# Fitting a helical minibinder to a LysR family regulator

The site on this LysR family transcriptional regulator from Candidatus Vesicomyosocius posed a problem of mixed chemistry. A proline, a methionine and aromatic rings offered nonpolar surface, but they lay among glutamines and lysines, which interact well with water. A binder had to cover the first group while accommodating the second. All structures and outcomes described here were predicted by computation, and none came from a binding measurement.

Target sequence: MINFTLKQLYSFEAVIRLSSFTKASKELNITQPAVYMQIQQLQKNIGSDLVNIKGKSIHPTFIGNKLYQTCLKVINKLEQTKSDIEKTLNLNSRHI

Starting minibinder, 79 residues: SFDVEEFMASMSKEDQRRLNKAFSELMDAIENRDAETARRKGEEAAEIVKNLPGGEEVAEMFLRKGRLVELQEAAEANQ

Predicted starting complex, target first:
């Protein structure tokens, strides 16, 4: 059973895409240690390491890359849906 | 189970600033492959959180991260 949260997925996706905890924390508007803890909880829930850090390099593990591809699809769909809902609400509010 | 946002919110603003600074220095030390500094900053981060509710496991996480460089260097020496 999959039991990870959207905050965990967003944190993981941002760290991989940006190759930086600093940049991910700024984009997500939370602290670096919070980003790190979200990823640690995600790894605990999956049962495997997802991120490989070596010097300045941050890369997904084999399992991490599989999850990253899924994260992209899920996040993209959620963001598209959110945008569509907001557009609908703005149109409705203009007719009040 | 464990909620990161609730854990962070349970900390004072001063402790949150101290943790953020220690963690930033930890990540910089890892990036620079500075094993001694990474170990010290992992310990500093762990000390900030260890006595909080749920903090023992978070402290162990920071201690383990603080040893990343020394473990990587040990692995490279065995190649």
């Amino acid at each position: 059973m999959i039991n990870f949260t959207l905050k965990q997925l967003y944190s993981f996706e941002a760290v991989i895409r940006l190759s930086s905890f600093t940049k991910a924390s700024k984009e997500l508007n939370i602290t670096q240690p919070a980003v790190y803890m979200q990823i640690q909880q995600l790894q605990k829930n999956i049962g495997s390491d997802l991120v490989n850090i070596k010097g300045k390099s941050i890369h997904p593990t084999f399992i991490g890359n599989k999850l990253y591809q899924t994260c992209l699809k899920v996040i993209n769909k959620l963001e598209q849906t959110k945008s569509d809902i907001e557009k609908t609400l703005n149109l409705n509010s203009r007719h009040i | 189970s464990f909620d990161v946002e609730e854990f962070m919110a349970s900390m004072s603003k001063e402790d949150q600033r101290r943790l953020n600074k220690a963690f930033s220095e930890l990540m910089d030390a890892i990036e620079n492959r500075d094993a001694e500094t990474a170990r010290r900053k992992g310990e500093e981060a762990a000390e900030i959180v260890k006595n909080l509710p749920g903090g023992e496991e978070v402290a162990e996480m920071f201690l383990r991260k603080g040893r990343l460089v020394e473990l990587q260097e040990a692995a490279e020496a065995n190649q």

The starting design set its first, second and fourth helices against the target, mainly around the helical stretch from Q32 to K44, and also reached a strand and loop at I53 to K56. At each step, a script made one or two swaps in the parent, the best design so far, and the variant was compared with that parent.

## Step 1: F23L

F23L, in the binder's second helix, had a large negative predicted effect. The phenylalanine had lain against target Q32, P33 and Y36, whereas leucine reached only the last two. Binder M8 and N20 settled against P33 and S24 formed a hydrogen bond to Q32, but the fourth helix lost contacts with target M37 and I53. A broad, flat ring probably covered this surface better than a smaller, branched chain.

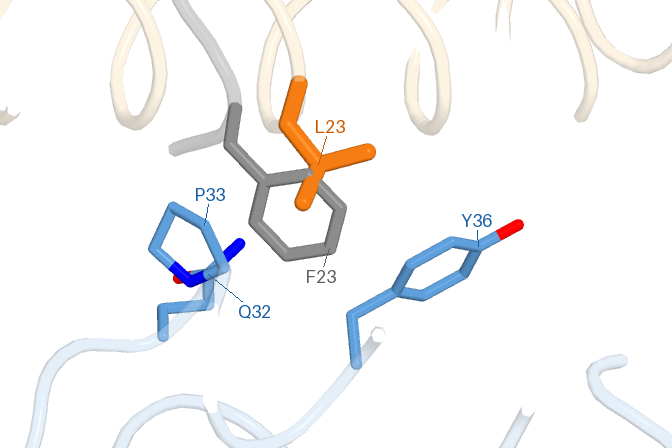
F23L beside target Q32, P33 and Y36, with the old side chain in gray, the new one in orange and target residues in blue. Here and below, any dashes link polar atoms that lie close in one sampled model; only those that persist from model to model count as bonds in the text.

## Step 2: L19Y

The predicted effect of L19Y, one turn earlier in the same helix, was strongly negative. Leucine had touched target P33, and tyrosine extended to M37 as well. However, binder M61 lost its contact with M37, and binder Q72 lost its hydrogen bond to the backbone of target I53. The bulkier ring may have crowded a methionine that was already well surrounded.

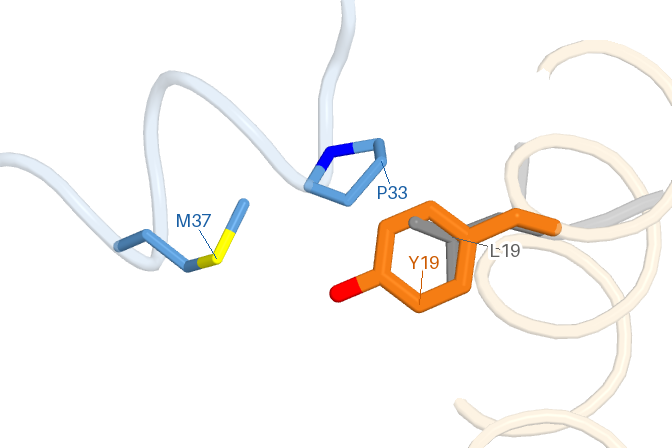
L19Y with target P33 and M37.

## Step 3: F7Y+F23Y

Adding a hydroxyl to two binder rings, F7Y+F23Y, gave a large negative predicted effect. In the first helix, Y7 no longer kept steady contact with target M37. Y23 retained target Q32, P33 and Y36, although nearby binder M27 came away from target F21. Hydroxyls are costly to bury without a hydrogen-bond partner, which may have mattered here, but the blame could not be divided between the swaps.

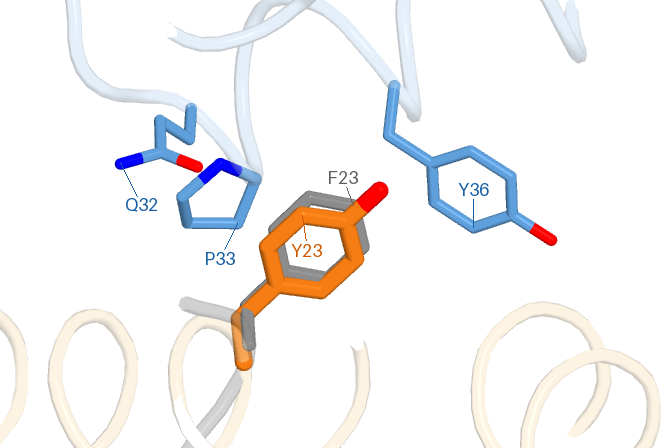
F23Y with target Q32, P33 and Y36.

## Step 4: L19V+N20Q

For L19V+N20Q, in the second helix, the predicted effect was neutral. Valine still rested on target P33, while glutamine lay against target T31 and P33, which asparagine had only grazed. Either both swaps were tolerated or one offset the other. The starting design remained the parent.

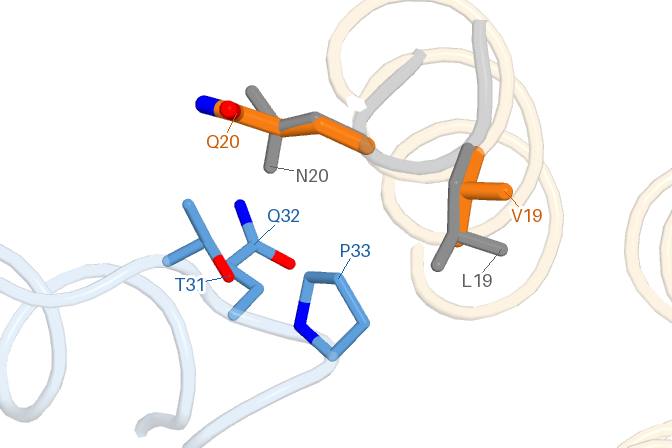
L19V and N20Q with target T31, Q32 and P33.

## Step 5: E31R

E31R reversed a charge near the end of the second helix, and its predicted effect was positive. Arginine lay against target G55 and K56, as glutamate had, and binder Q72 gained a contact with target K54. The contacts offered little explanation, especially as a positive charge had been placed beside lysines. The variant became the parent.

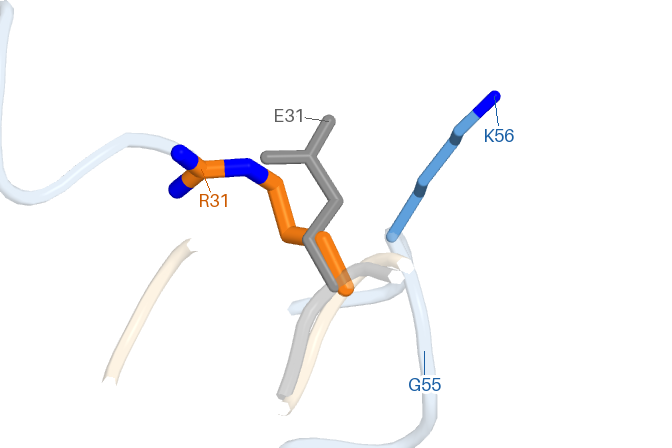
E31R with target G55 and K56.

## Step 6: K65R

A negative predicted effect followed K65R in the fourth helix. Lysine had rested on target Y36, and arginine touched both Y36 and I53. Meanwhile, binder L68 lost the contact it made with I53 in the parent, and binder E76 lost its salt bridge to target K54. The larger charged group may have intruded on space better filled by the leucine.

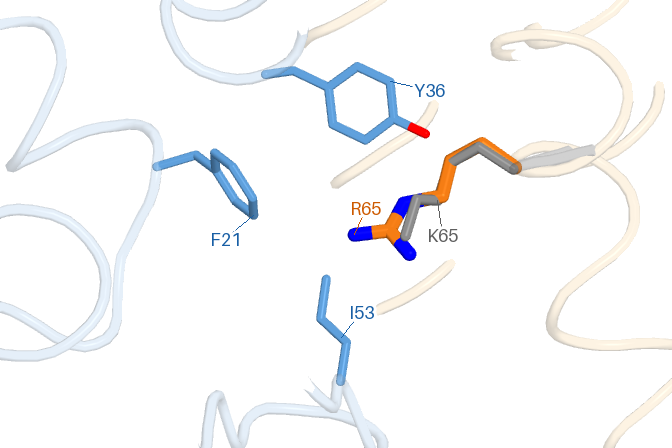
K65R with target F21, Y36 and I53.

## Step 7: V4I

V4I added one carbon in the first helix, with a negative predicted effect. Isoleucine kept valine's contacts with target A34, M37 and Q38 and also reached Q41, to which the backbone of binder F2 now formed a hydrogen bond. At the far end of the interface, binder Q72 and E76 both released target K54. The extra bulk may have subtly changed how the whole binder sat.

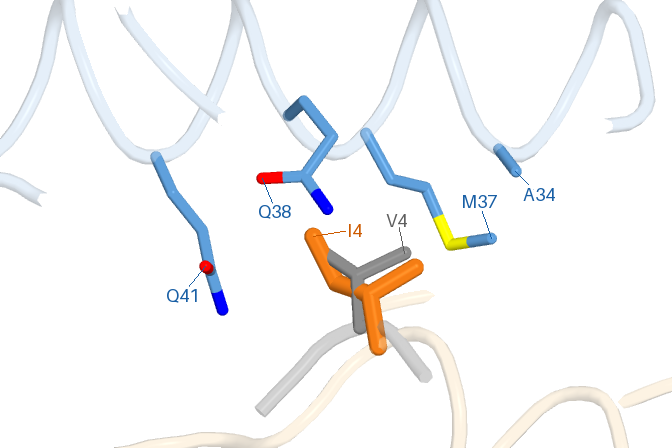
V4I with target A34, M37, Q38 and Q41.

## Step 8: F23I

With F23I, the predicted effect was negative and large. Like leucine, isoleucine held target P33 and Y36 but missed Q32, and binder S24 again supplied a hydrogen bond to that glutamine. The fourth helix lost contacts with target Y36 and I53. Two aliphatic shapes had now fared similarly, suggesting that hydrophobicity alone could not replace the ring.

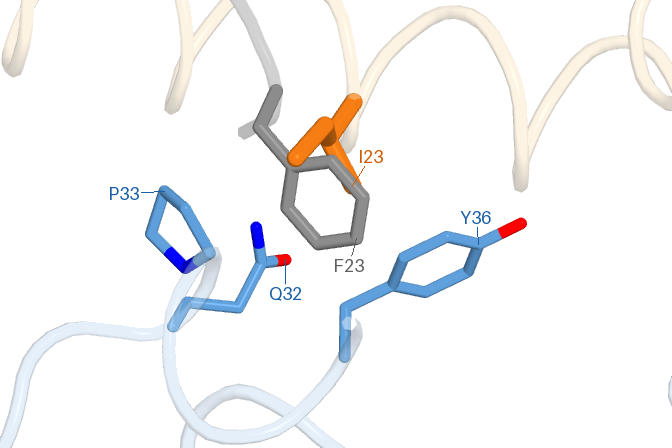
F23I with target Q32, P33 and Y36.

## Step 9: E5S

E5S, in the first helix, was negative in its predicted effect. In the parent, glutamate both lay against target K7 and formed a salt bridge with it, while serine offered only a hydrogen bond. Distant contacts with target I53 and K54 also disappeared. A short, neutral side chain was probably a poorer partner for the lysine than a carboxylate.

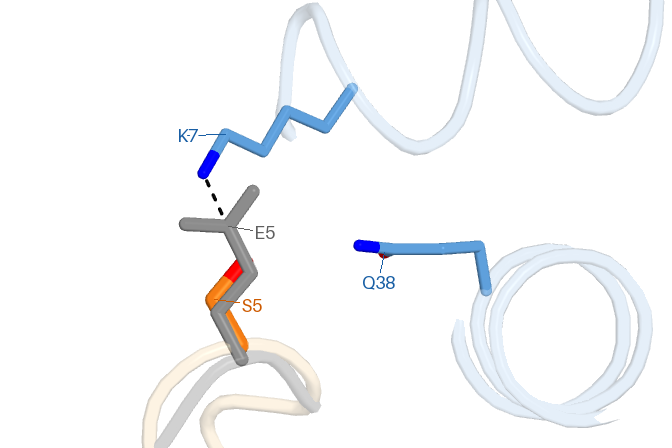
E5S with target K7 and Q38.

## Step 10: F7Y

Made alone, F7Y had a negative predicted effect. This time tyrosine stayed on target M37, as phenylalanine had, but binder V58 lost contact with that residue. The hydroxyl seemed to disturb the nonpolar cluster around the methionine. The penalty was smaller than in step 3, hinting that F23Y had added to that loss, although the parents differed.

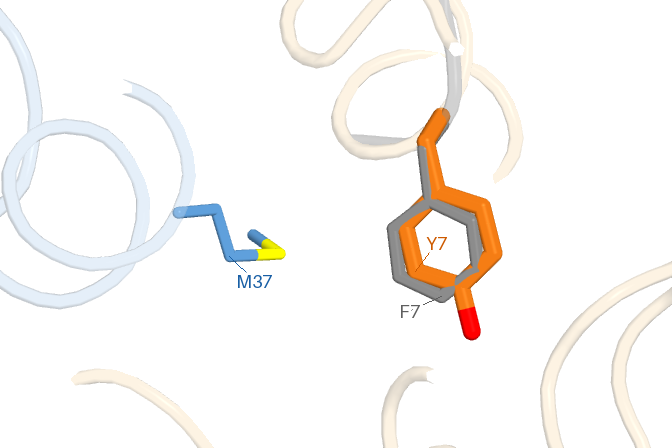
F7Y with target M37.

## Step 11: L68K

L68K put a charge into the fourth helix, and the predicted effect was negative. Leucine had packed against target I53, which lysine scarcely reached. Binder Q72 lost its hydrogen bond to the I53 backbone, and both Q72 and E76 parted from target K54. The nonpolar pairing probably helped hold this helix against the target's strand.

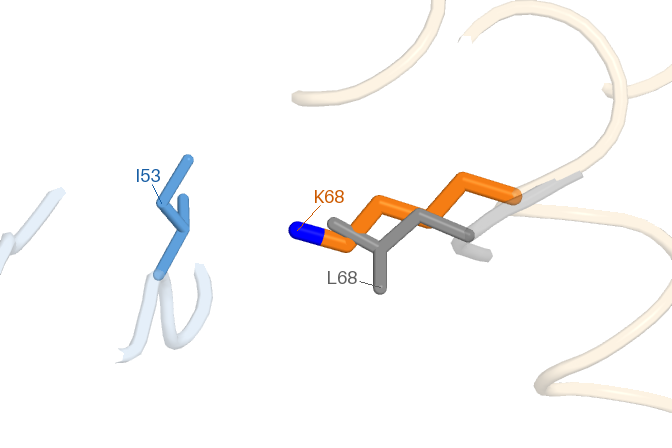
L68K with target I53.

## Step 12: M8Y+V58M

Enlarging residues in the first and fourth helices together, M8Y+V58M, produced a strongly negative predicted effect. Both new side chains kept their predecessors' contact with target M37, and Y8 also reached target T31, while binder Q72 slipped off target K54. Crowding around M37 was a plausible cause, though neither swap was tested alone.

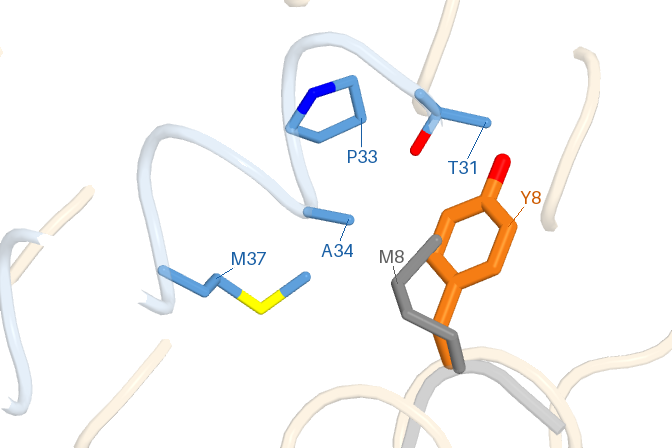
M8Y with target T31, P33, A34 and M37.

## Step 13: N20E+K65L

The predicted effect of N20E+K65L was positive. Glutamate lay against target T31, as asparagine had in the parent, and leucine took over lysine's place on target Y36. With the partners unchanged, any explanation was an inference from chemistry: leucine could cover the ring without bringing a charge near it, and glutamate generally suits a helix better than asparagine. Neither swap could be credited alone, and both were carried forward in the new parent.

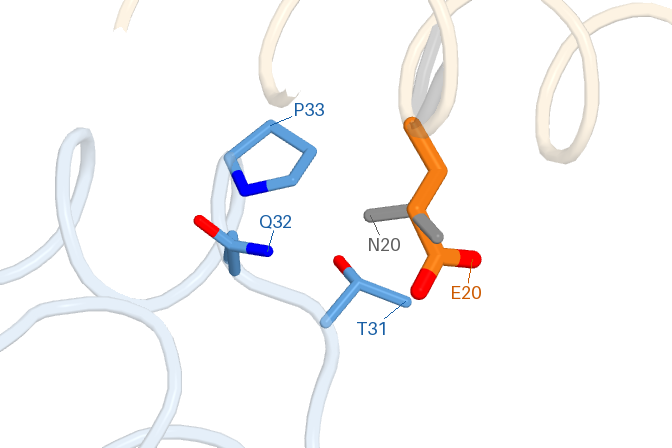
N20E with target T31, Q32 and P33.

## Step 14: L65D

L65D led to a negative predicted effect. Aspartate kept leucine's contact with target Y36 and added a hydrogen bond to it. Several contacts formed elsewhere, but binder R31, M61 and Q72 lost those with target G55, M37 and I53, respectively. The new bond apparently did not repay the cost of drawing a carboxylate out of water and into a helix position against an aromatic ring.

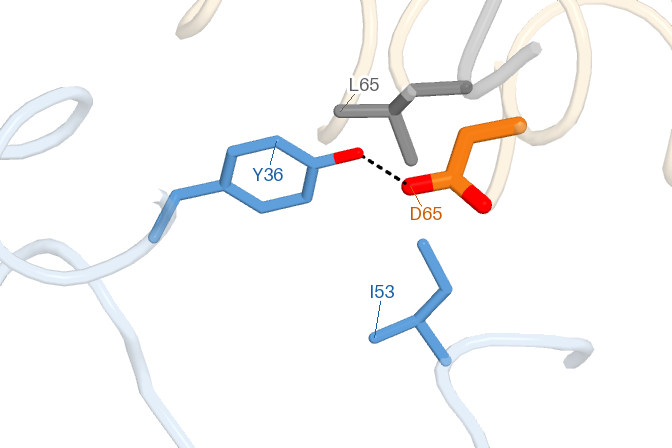
L65D with target Y36 and I53.

## Step 15: F23M+E57D

For F23M+E57D, the predicted effect was heavily negative. Methionine touched target P33 and Y36 but, unlike phenylalanine, missed Q32. In the fourth helix, the shorter aspartate lost glutamate's salt bridge to target K44 and found no steady partner. The binder also shifted on the target. The result fitted the earlier losses at position 23, but E57D may have contributed.

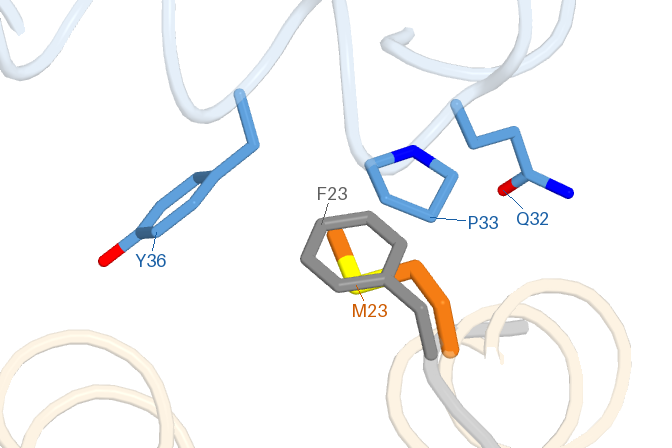
F23M with target Q32, P33 and Y36.

## Step 16: R31M

R31M was neutral in its predicted effect, so the parent kept its arginine. Methionine lay against target G55 and K56 in the same way. The positive charge therefore seemed unnecessary, and the gain in step 5 may have come more from removing glutamate than from adding arginine.

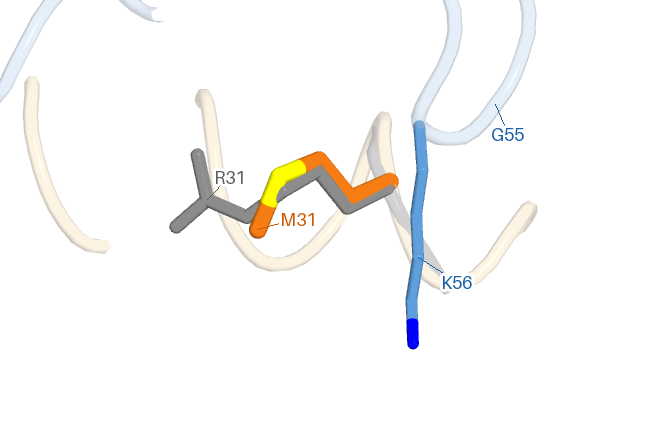
R31M with target G55 and K56.

## Step 17: E5D+R31A

Shortening two side chains with E5D+R31A left the prediction essentially unchanged. Aspartate preserved both the packing and the salt bridge with target K7, while alanine kept target K56 but lost G55. Unless the swaps offset each other, charge mattered more than length at binder position 5, and position 31 needed little bulk. Neither swap was retained.

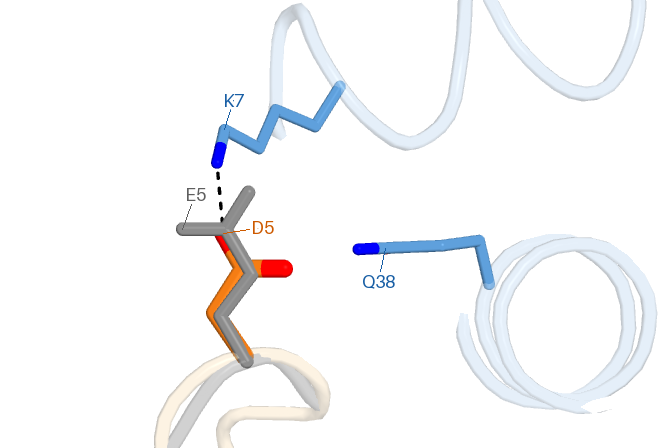
E5D with target K7 and Q38.

## Step 18: E76Q

E76Q, late in the fourth helix, had a neutral predicted effect and was not carried forward. Glutamate's salt bridge to target K54 vanished, and glutamine made no steady contact in its place. An ion pair at the edge of an interface often gains little over hydration of its two charges. Loss of this bridge was therefore unlikely to explain the earlier negative steps by itself.

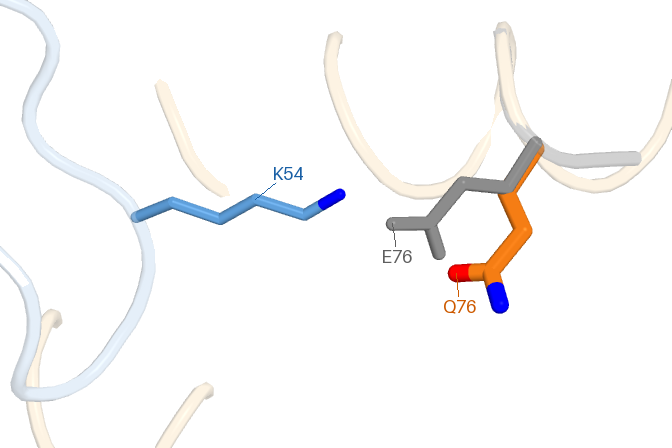
E76Q with target K54.

## The best design

The best design came from step 13 and carried N20E+E31R+K65L. Its predicted improvement over the start was large, and its interface was modelled with confidence, although binder R33 remained close to the like charge of target K54.

Final sequence: SFDVEEFMASMSKEDQRRLEKAFSELMDAIRNRDAETARRKGEEAAEIVKNLPGGEEVAEMFLRLGRLVELQEAAEANQ

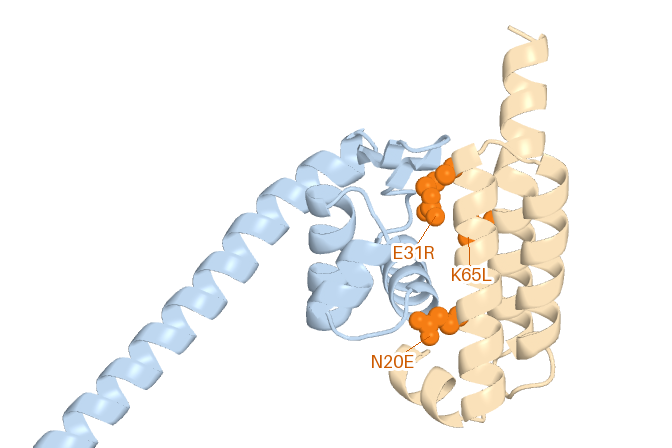
The whole final complex, with the target in pale blue, the binder in pale orange and side chains that differ from the start as orange spheres.

## What this target wants from a binder

The predictions favored a closely fitted nonpolar center over target P33, Y36 and M37. Phenylalanine at binder position 23 was the clearest preference, since every variant that replaced it fared much worse, whether the swap came alone or in a pair. Binder V4, F7, M8, V58 and M61 surrounded target M37, with L19 on neighboring P33. Extra bulk or a hydroxyl in this cluster was disfavored, even when it added contacts.

Along the fourth helix, the predictions favored leucine at position 68 against target I53, and leucine over aspartate at position 65 against Y36. Arginine was a poorer choice than lysine at 65, and the advantage of leucine over lysine was seen only together with N20E. Binder Q72 reached the backbone of I53, though it was never varied.

At the rim, the predictions favored an acidic residue at binder position 5, opposite target K7. The salt bridge from binder E57 to target K44 was never tested alone, and the one from E76 to K54 appeared dispensable. Position 31 accepted arginine, methionine or, in a paired swap, alanine, with glutamate the residue to avoid. Above all, the predictions favored keeping the ring at position 23 and leaving the surface around target M37 uncrowded.